# Mutations in a minibinder against a retroviral integrase domain

The target is the integrase catalytic domain of the Gag-Pol polyprotein from Walleye dermal sarcoma virus.

Target sequence: LPSRPFAHLQIDFVQMCVKKPMYALVIIDVFSKWPEIIPCNKEDAKTVCDILMKDIIPRWGLPDQIDSDQGTHFTAKISQELTHSIGVAWKLHCPGHPRSSGIVERTNRTLKSKIIKAQEQLQLSKWTEVLPYVLLEMRATPKKHGLSPHEIVMGRP

Starting binder sequence: LKGIKRLKDAKRALKIARENVEYYDKQYDIAKAQGDKKAAKYNLAMFEFYVQFAFAALDRIHELS

Predicted structure:
């Protein structure tokens, strides 16, 4: 299959803090490294499906593959829920044991560091309030090959 | 951080927490590159500890503001 932005997503939940919302769903486009970060309170397949249907698929289209570290039962539930909700023929590959989890792990650490710094700099008490600024910075930051996620996804600087 | 009564002390706690988050993030990357699984596990645990410490300090700053 041809590689394109948002055809292959890597997802993971990250625990942010003890106050609600406690978690974020971190979705990384493997092609561009473009991050999507959505606050949430539950770490289940329904939450993933709701977020994908509301925030990802309408904007970026249907993915061909979703990777997750959370095991076979979890990815099967995601595939089942998405296929049912979409109502059209669509083949989604959800491997139960992805070989690489390094990009999401690094993104999670970077996310936490940038959130803390942004909360201090902007004097905002809720971590969710700084997400637009953190995402803008992450999307605009050039990667090792010299291009930012924004440049790859949008086709321009 | 319940024991911190002054805003300046809460801000200092946040600064210390942020510095340690950055330090242990870098140490984790070094340990991973070396293939040292024990060091990687330790440094990740310390990173996560100081992240929670930083969130607690931010909450305390808000309470005292």
């Amino acid at each position: 299959l041809p590689s394109r932005p948002f055809a292959h997503l890597q997802i993971d939940f990250v625990q942010m803090c003890v106050k609600k919302p406690m978690y974020a769903l971190v979705i990384i486009d493997v092609f561009s490294k473009w991050p999507e970060i959505i606050p949430c309170n539950k770490e289940d397949a329904k939450t993933v499906c709701d977020i994908l249907m509301k925030d990802i698929i309408p904007r970026w289209g249907l993915p061909d593959q979703i990777d997750s570290d959370q095991g076979t039962h979890f990815t099967a539930k995601i595939s089942q829920e998405l296929t049912h909700s979409i109502g059209v023929a669509w083949k989604l590959h959800c491997p139960g044991h992805p070989r690489s989890s390094g990009i999401v792990e690094r993104t999670n650490r970077t996310l936490k560091s940038k959130i803390i710094k942004a909360q201090e700099q902007l004097q905002l008490s809720k971590w969710t309030e700084v997400l637009p600024y953190v995402l803008l910075e992450m999307r605009a930051t050039p990667k090792k090959h010299g291009l930012s996620p924004h440049e790859i996804v949008m086709g321009r600087p | 951080l319940k024991g911190i009564k002054r805003l300046k002390d809460a801000k200092r706690a946040l600064k210390i927490a942020r510095e340690n988050v950055e330090y242990y993030d870098k140490q984790y990357d070094i340990a991973k590159a070396q293939g040292d699984k024990k060091a990687a596990k330790y440094n990740l645990a310390m990173f996560e500890f100081y992240v929670q410490f930083a969130f607690a300090a931010l909450d305390r700053i808000h309470e005292l503001s």

All structures and outcomes here are computed predictions, with no binding measurements behind them.

## The binder's helices along the target helix

The first design puts lysine in place of the binder's Arg18 and alanine in place of Asp25, a pair predicted to be deleterious relative to the starting binder, the initial incumbent. In helix 1, Arg18 forms a salt bridge with target Glu120 and lies against Ile116 and the like-charged Lys117, while Asp25 pairs with target Arg109. Lysine shortens one charged side chain and alanine removes the other's charge. The mutant cannot be placed reliably on the target, and neither mutation can be blamed individually.

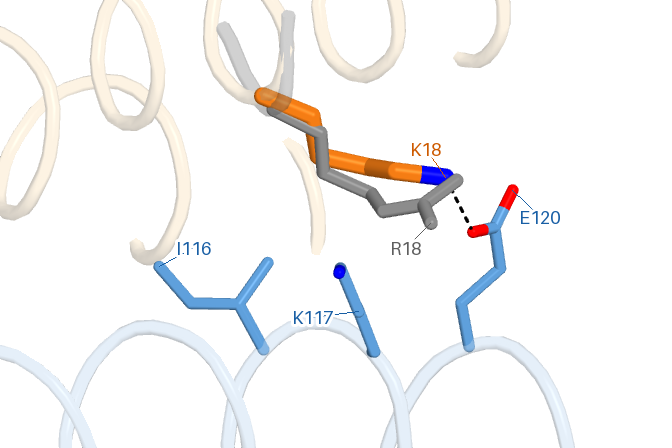
Lysine in place of binder Arg18 near target Ile116, Lys117 and Glu120, with the old side chain gray, the new one orange and target residues blue. Dashes in these pictures mark polar contacts in a single prediction; a bond that most other predictions lack is treated as absent in the text.

Glycine in place of Phe47, in the binder's helix 2, is predicted to be deleterious. The phenyl ring rests against target Arg109 and Lys112, whereas glycine only grazes Arg109. Helix 1 contacts rearrange too: binder Val21 reaches Arg109, and Asp25 and Tyr28 meet target Arg106, but Tyr28 loses its packing with Glu105 and Arg109, and Asp29 its salt bridge to Arg109. The ring may help organize this region, and glycine also tends to weaken helices.

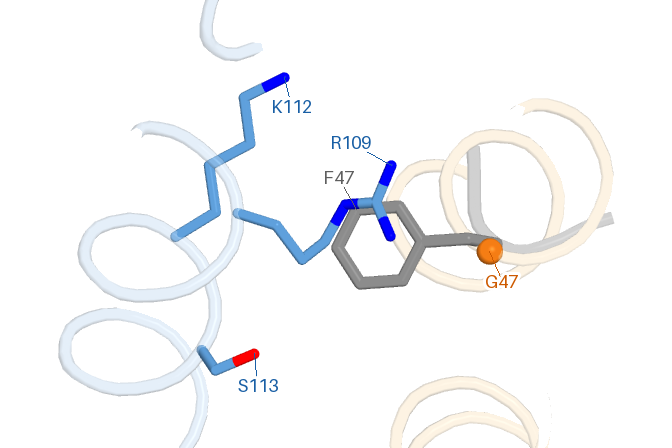
Glycine in place of binder Phe47, with target Arg109, Lys112 and Ser113.

With methionine in place of Phe47, the effect is predicted to be strongly deleterious. No dependable binding geometry emerges, so new contacts cannot be assigned. A flexible hydrophobic chain is apparently a poor substitute for a flat ring against target Arg109 and Lys112, though why it fares worse than glycine is unclear.

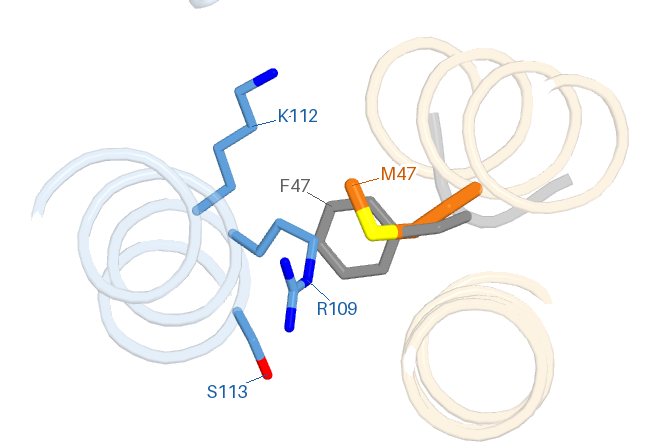
Methionine in place of binder Phe47, beside target Arg109, Lys112 and Ser113.

Serine in place of Lys2, together with tyrosine in place of Val21, is predicted to be beneficial, and this design becomes the incumbent. Binder position 2 lies in a loop and makes no lasting target contact with either residue. In helix 1, valine touches target Ser113, while tyrosine spans Ser113 and Ile116. Binder Leu58 gains contact with target Glu120, Phe47 leaves Lys112, and Arg18 stops packing against Ile116 and Glu120 but keeps its salt bridge. Coverage of hydrophobic Ile116 by the ring is a plausible source of the gain, although the mutations are not separated.

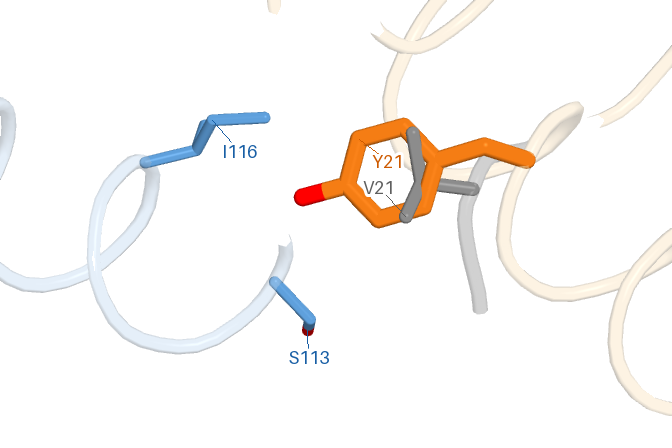
Tyrosine in place of binder Val21, with target Ser113 and Ile116.

## The middle of helix 2

Aspartate in place of Glu48 is predicted to be beneficial and is carried forward. Both acids form a salt bridge with target Lys112, so the contacts do not account for the difference. The shorter side chain may hold the ion pair with less loss of flexibility.

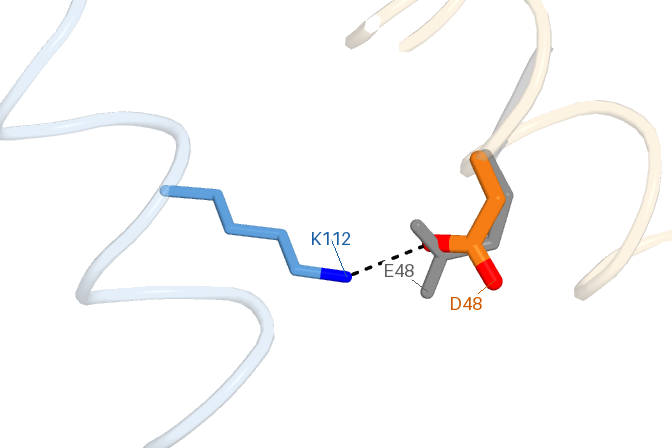
Aspartate in place of binder Glu48, next to target Lys112.

A design with glutamate in place of Phe47 is predicted to be strongly deleterious. The acid replaces the ring's packing against target Arg109 with a salt bridge, and binder Val51 loses contact with target Ile116. Charge complementarity does not appear to repay the loss of the ring, perhaps because a carboxylate is costly to strip of water. Together with glycine and methionine, this suggests a preference for an aromatic surface here.

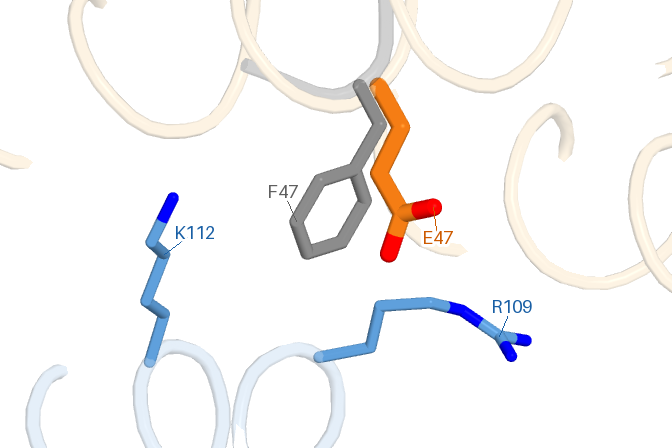
Glutamate in place of binder Phe47, with target Arg109 and Lys112.

The mutation placing lysine in place of Phe49 is predicted to be beneficial, and it joins Ser2, Tyr21 and Asp48 in the incumbent. Neither residue at this helix 2 position engages the target consistently, so contacts offer no explanation. If the site faces solvent, a charged residue may simply suit the binder's own surface better.

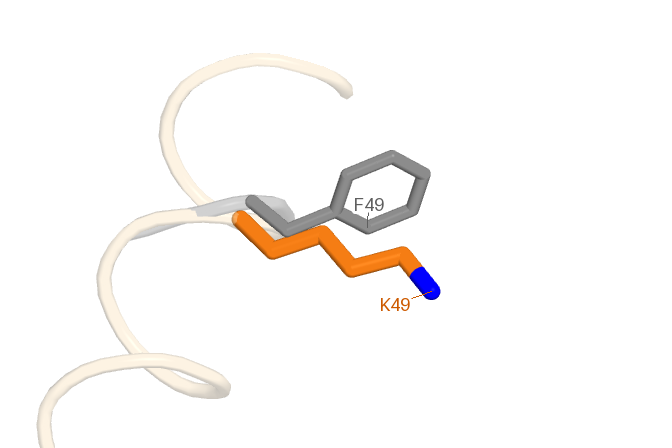
Lysine in place of binder Phe49, with no target residue near enough to be drawn.

## The surface around target Ile116 and Glu120

Histidine in place of Leu14, in binder helix 1, is predicted to be markedly deleterious. Leucine lies against target Glu120, and histidine hydrogen-bonds to that residue instead. The new bond may be worth less than the nonpolar packing it displaces, especially where water can compete for the carboxylate.

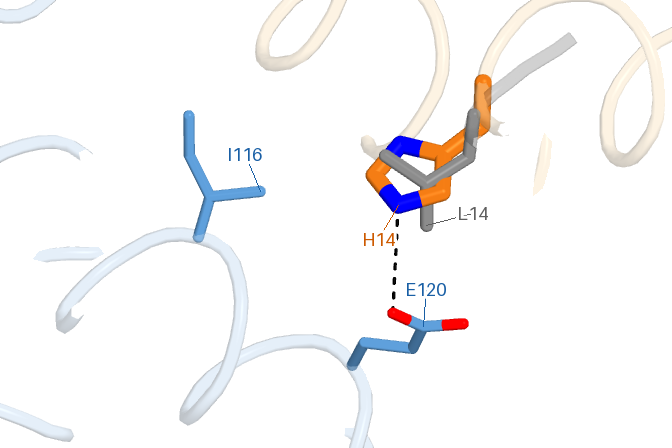
Histidine in place of binder Leu14, near target Ile116 and Glu120.

For asparagine in place of Ala54, in helix 2, the change is predicted to be strongly deleterious. Both residues contact target Ile116, so the partner is unchanged. A methyl group suits a close approach to isoleucine, whereas the larger amide probably crowds the site and finds no hydrogen-bond partner on that hydrocarbon side chain.

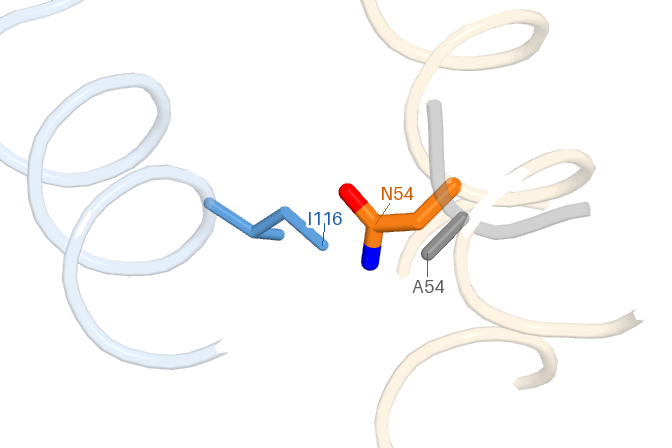
Asparagine in place of binder Ala54, against target Ile116.

Combining glutamate in place of Arg18 with phenylalanine in place of Leu58 is predicted to be highly deleterious. The charge reversal turns a salt bridge with target Glu120 into an encounter between like charges. In helix 2, Leu58 touches target Ile116, Gln119 and Glu120; phenylalanine keeps the latter residues and reaches Leu124, but leaves Ile116. Repulsion, lost hydrophobic cover or both could be responsible.

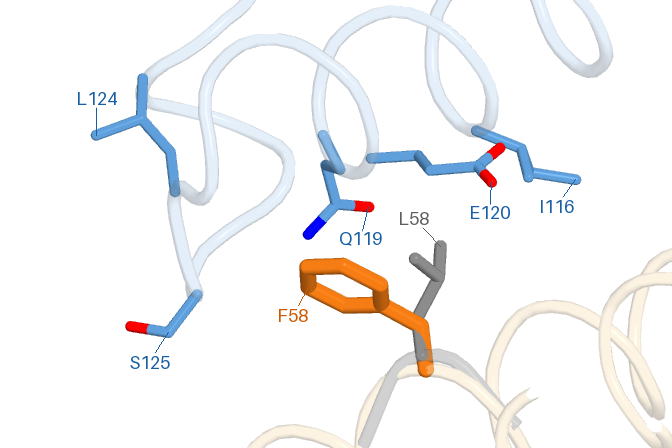
Phenylalanine in place of binder Leu58, among target Ile116, Gln119, Glu120, Leu124 and Ser125.

On its own, leucine in place of Arg18 is predicted to be strongly deleterious. The salt bridge with target Glu120 gives way to nonpolar contact with Ile116. That exchange describes the mutant, but does not by itself establish why the penalty is so large.

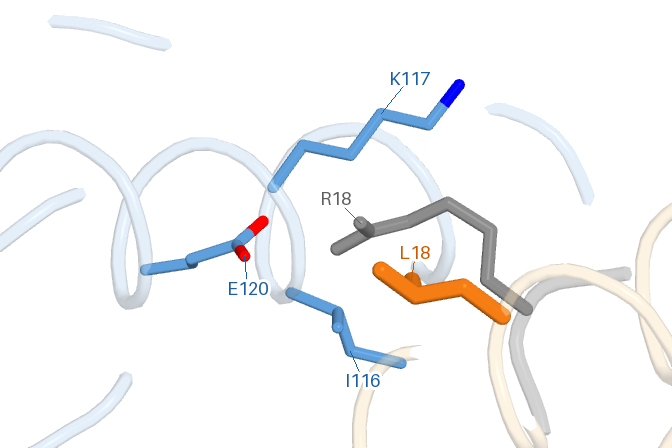
Leucine in place of binder Arg18, with target Ile116, Lys117 and Glu120.

Glutamate in place of Leu58 is predicted to be severely deleterious. It still reaches target Ile116 and Gln119 but no longer contacts Glu120. A negative charge is likely to be unwelcome beside both a hydrophobic isoleucine and another acid, surroundings that uncharged leucine can occupy at little cost.

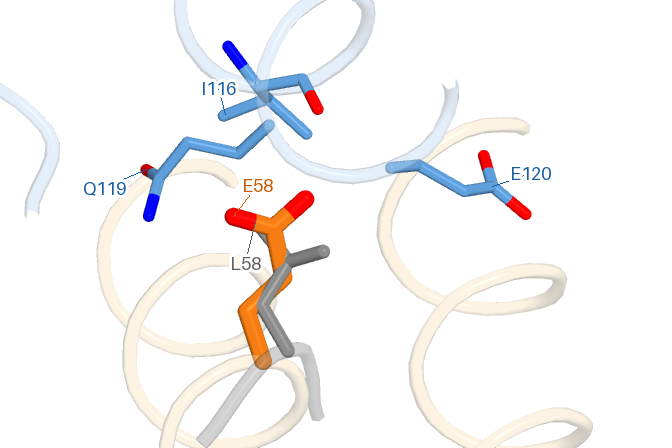
Glutamate in place of binder Leu58, beside target Ile116, Gln119 and Glu120.

A design carrying proline in place of Leu14 and methionine in place of Tyr21 is predicted to be deleterious. Each new residue keeps its predecessor's target partners: Glu120 for position 14, Ser113 and Ile116 for position 21. Elsewhere, binder Arg18 gains target Ile116, Gln52 hydrogen-bonds to the Val18 backbone, and Phe55 reaches Trp127. However, binder Tyr28 loses target Glu105, Phe55 loses Ile115 and Leu58 loses Ile116. Proline may distort helix 1 and methionine may fit less firmly than a ring, but their shares cannot be resolved.

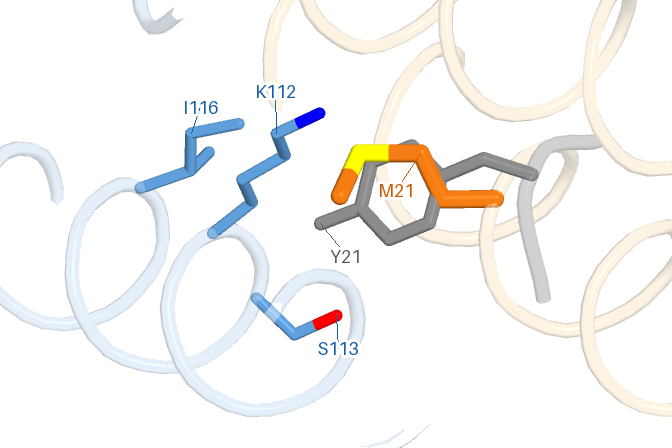
Methionine in place of binder Tyr21, with target Lys112, Ser113 and Ile116.

## The patch between the target's loop and helix

Tyrosine in place of Phe55, in binder helix 2, is predicted to be deleterious. Phenylalanine nestles among Met16 and Cys17 of a target loop and Ile115 and Ile116 of the target helix. Tyrosine retains only Met16 and Ile116. The added hydroxyl probably keeps the ring from settling as fully into this nonpolar patch.

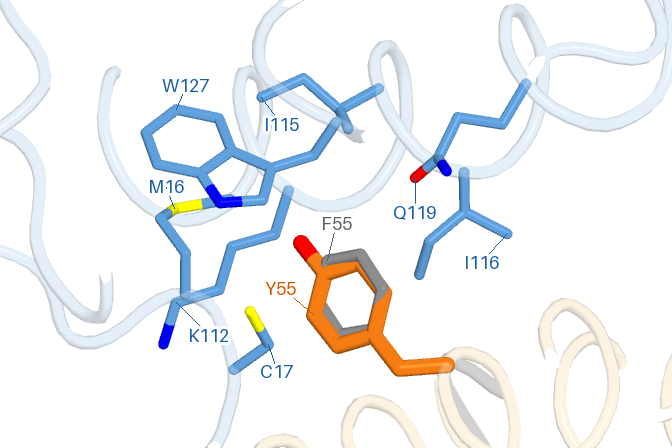
Tyrosine in place of binder Phe55, surrounded by target Met16, Cys17, Lys112, Ile115, Ile116, Gln119 and Trp127.

## The flanks and center of the target helix

Histidine in place of Tyr28 and glutamine in place of Leu58 are together predicted to be strongly deleterious. Tyr28, in binder helix 1, lies against target Glu105 and Arg109; histidine keeps Arg109 and hydrogen-bonds to Glu105. Glutamine gives up leucine's packing with target Ile116, Gln119 and Glu120 for a hydrogen bond to the Ile116 backbone. Both mutations trade packing for polar bonds, which seems a poor exchange here, although neither is tested alone.

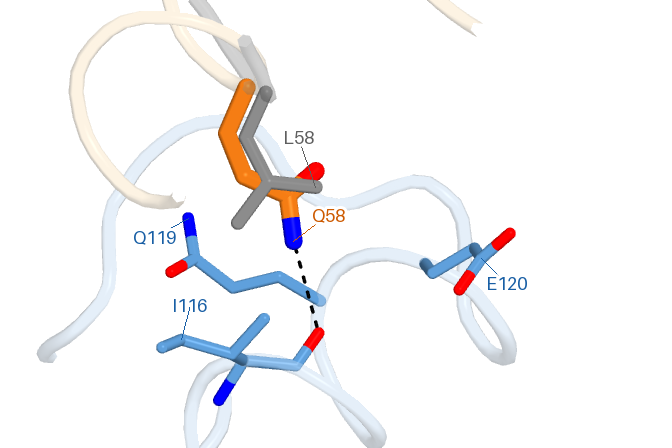
Glutamine in place of binder Leu58, near target Ile116, Gln119 and Glu120.

Methionine in place of Arg18 is predicted to be neutral, leaving the incumbent unchanged. The salt bridge to target Glu120 disappears, methionine meets Ile116, and binder Leu58 loses Glu120. The ion pair therefore appears replaceable, and its loss alone cannot explain the result with leucine.

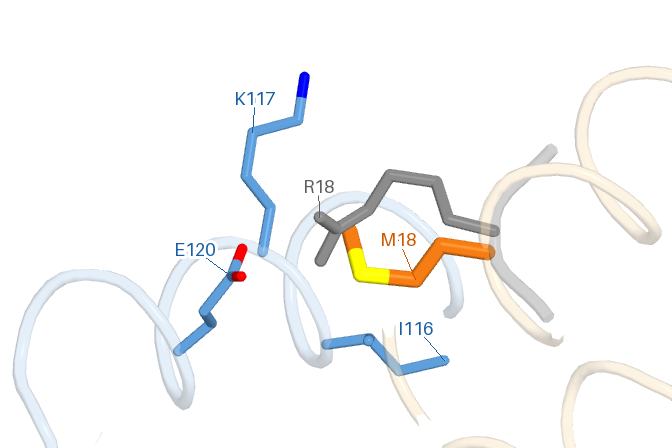
Methionine in place of binder Arg18, with target Ile116, Lys117 and Glu120.

With isoleucine in place of Arg18, the effect is predicted to be neutral, and arginine is retained. This residue also exchanges the Glu120 salt bridge for contact with target Ile116, while binder Tyr28 loses target Glu105. Leucine, methionine and isoleucine all reach the same partner, so their differing outcomes may reflect details of shape that the contacts do not reveal.

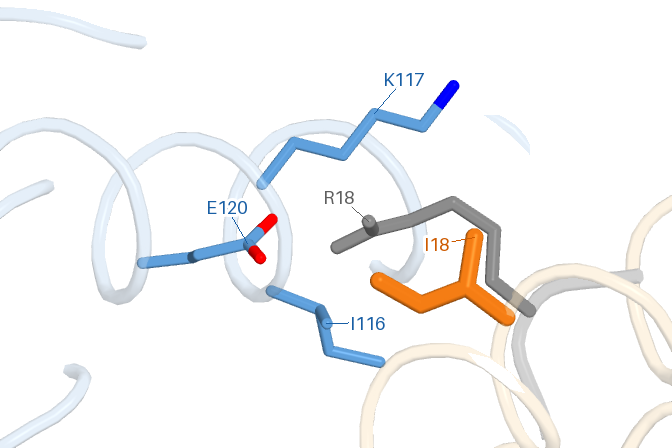
Isoleucine in place of binder Arg18, alongside target Ile116, Lys117 and Glu120.

Introducing tyrosine in place of Asp29, in helix 1, is predicted to be deleterious. Aspartate forms salt bridges with target Arg106 and Arg109, whereas tyrosine makes only glancing contact with Arg106. This basic stretch seems to call for a negative charge, and the ring supplies little packing in return.

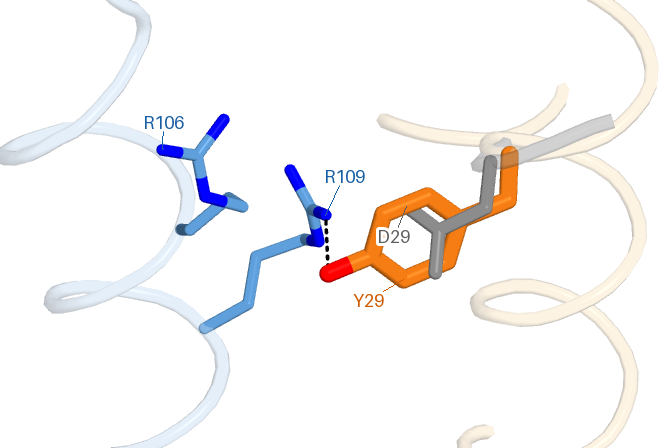
Tyrosine in place of binder Asp29, with target Arg106 and Arg109.

Glutamine in place of Tyr21 is predicted to be deleterious. The ring's packing across target Ser113 and Ile116 is replaced by a hydrogen bond to Ser113, and binder Arg18 regains contact with Ile116. This supports the inference that a broad ring serves the position better than a polar link.

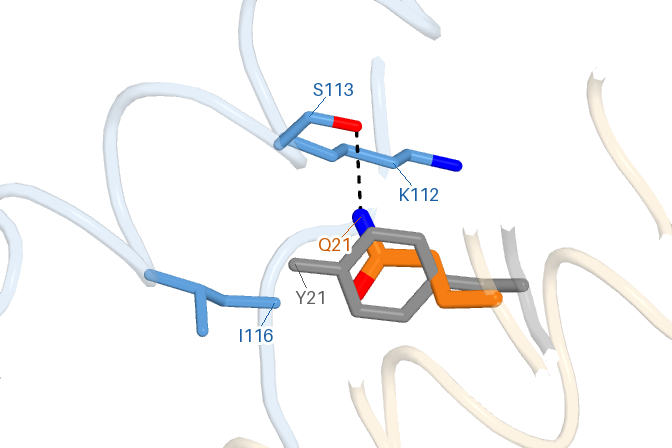
Glutamine in place of binder Tyr21, near target Lys112, Ser113 and Ile116.

## The overall interface

The best design carries serine in place of Lys2, tyrosine in place of Val21, aspartate in place of Glu48 and lysine in place of Phe49. It is predicted to be a large improvement on the starting binder, and its interface is modelled with confidence.

Final binder sequence: LSGIKRLKDAKRALKIARENYEYYDKQYDIAKAQGDKKAAKYNLAMFDKYVQFAFAALDRIHELS

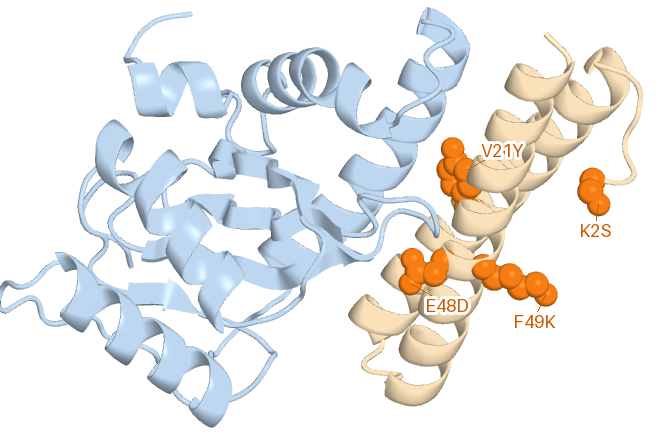
The whole final complex, with the target pale blue, the binder pale orange and the side chains that differ from the start as orange spheres.

The predictions favor close, largely nonpolar cover of target Ile116, supplied by binder Tyr21, Val51, Ala54, Phe55 and Leu58. The preferred side chains are a broad ring at 21, a small residue at 54, a ring without a hydroxyl at 55 and an uncharged aliphatic chain at 58. Leucine is also preferred at 14, against target Glu120.

Along the target's basic stretch, the predictions favor phenylalanine at binder position 47 against Arg109, with acids around it: Asp29 for Arg106 and Arg109, and aspartate over glutamate at 48 for Lys112. Binder Asp25 and Tyr28 also engage Arg109, but are changed only alongside other residues. Binder Gln52, Asp59 and His62 meet the target's loops and remain untested. Position 18 accepts arginine, methionine or isoleucine, and away from the interface lysine is favored over phenylalanine at 49.

The mutations to avoid, by these predictions, are those that remove the ring at 47 or the charge at 29, put leucine at 18, or add bulk or polarity at 54 and 55. Above all, replacing a well-fitted nonpolar contact with a new hydrogen bond or salt bridge is repeatedly predicted to be deleterious against this target.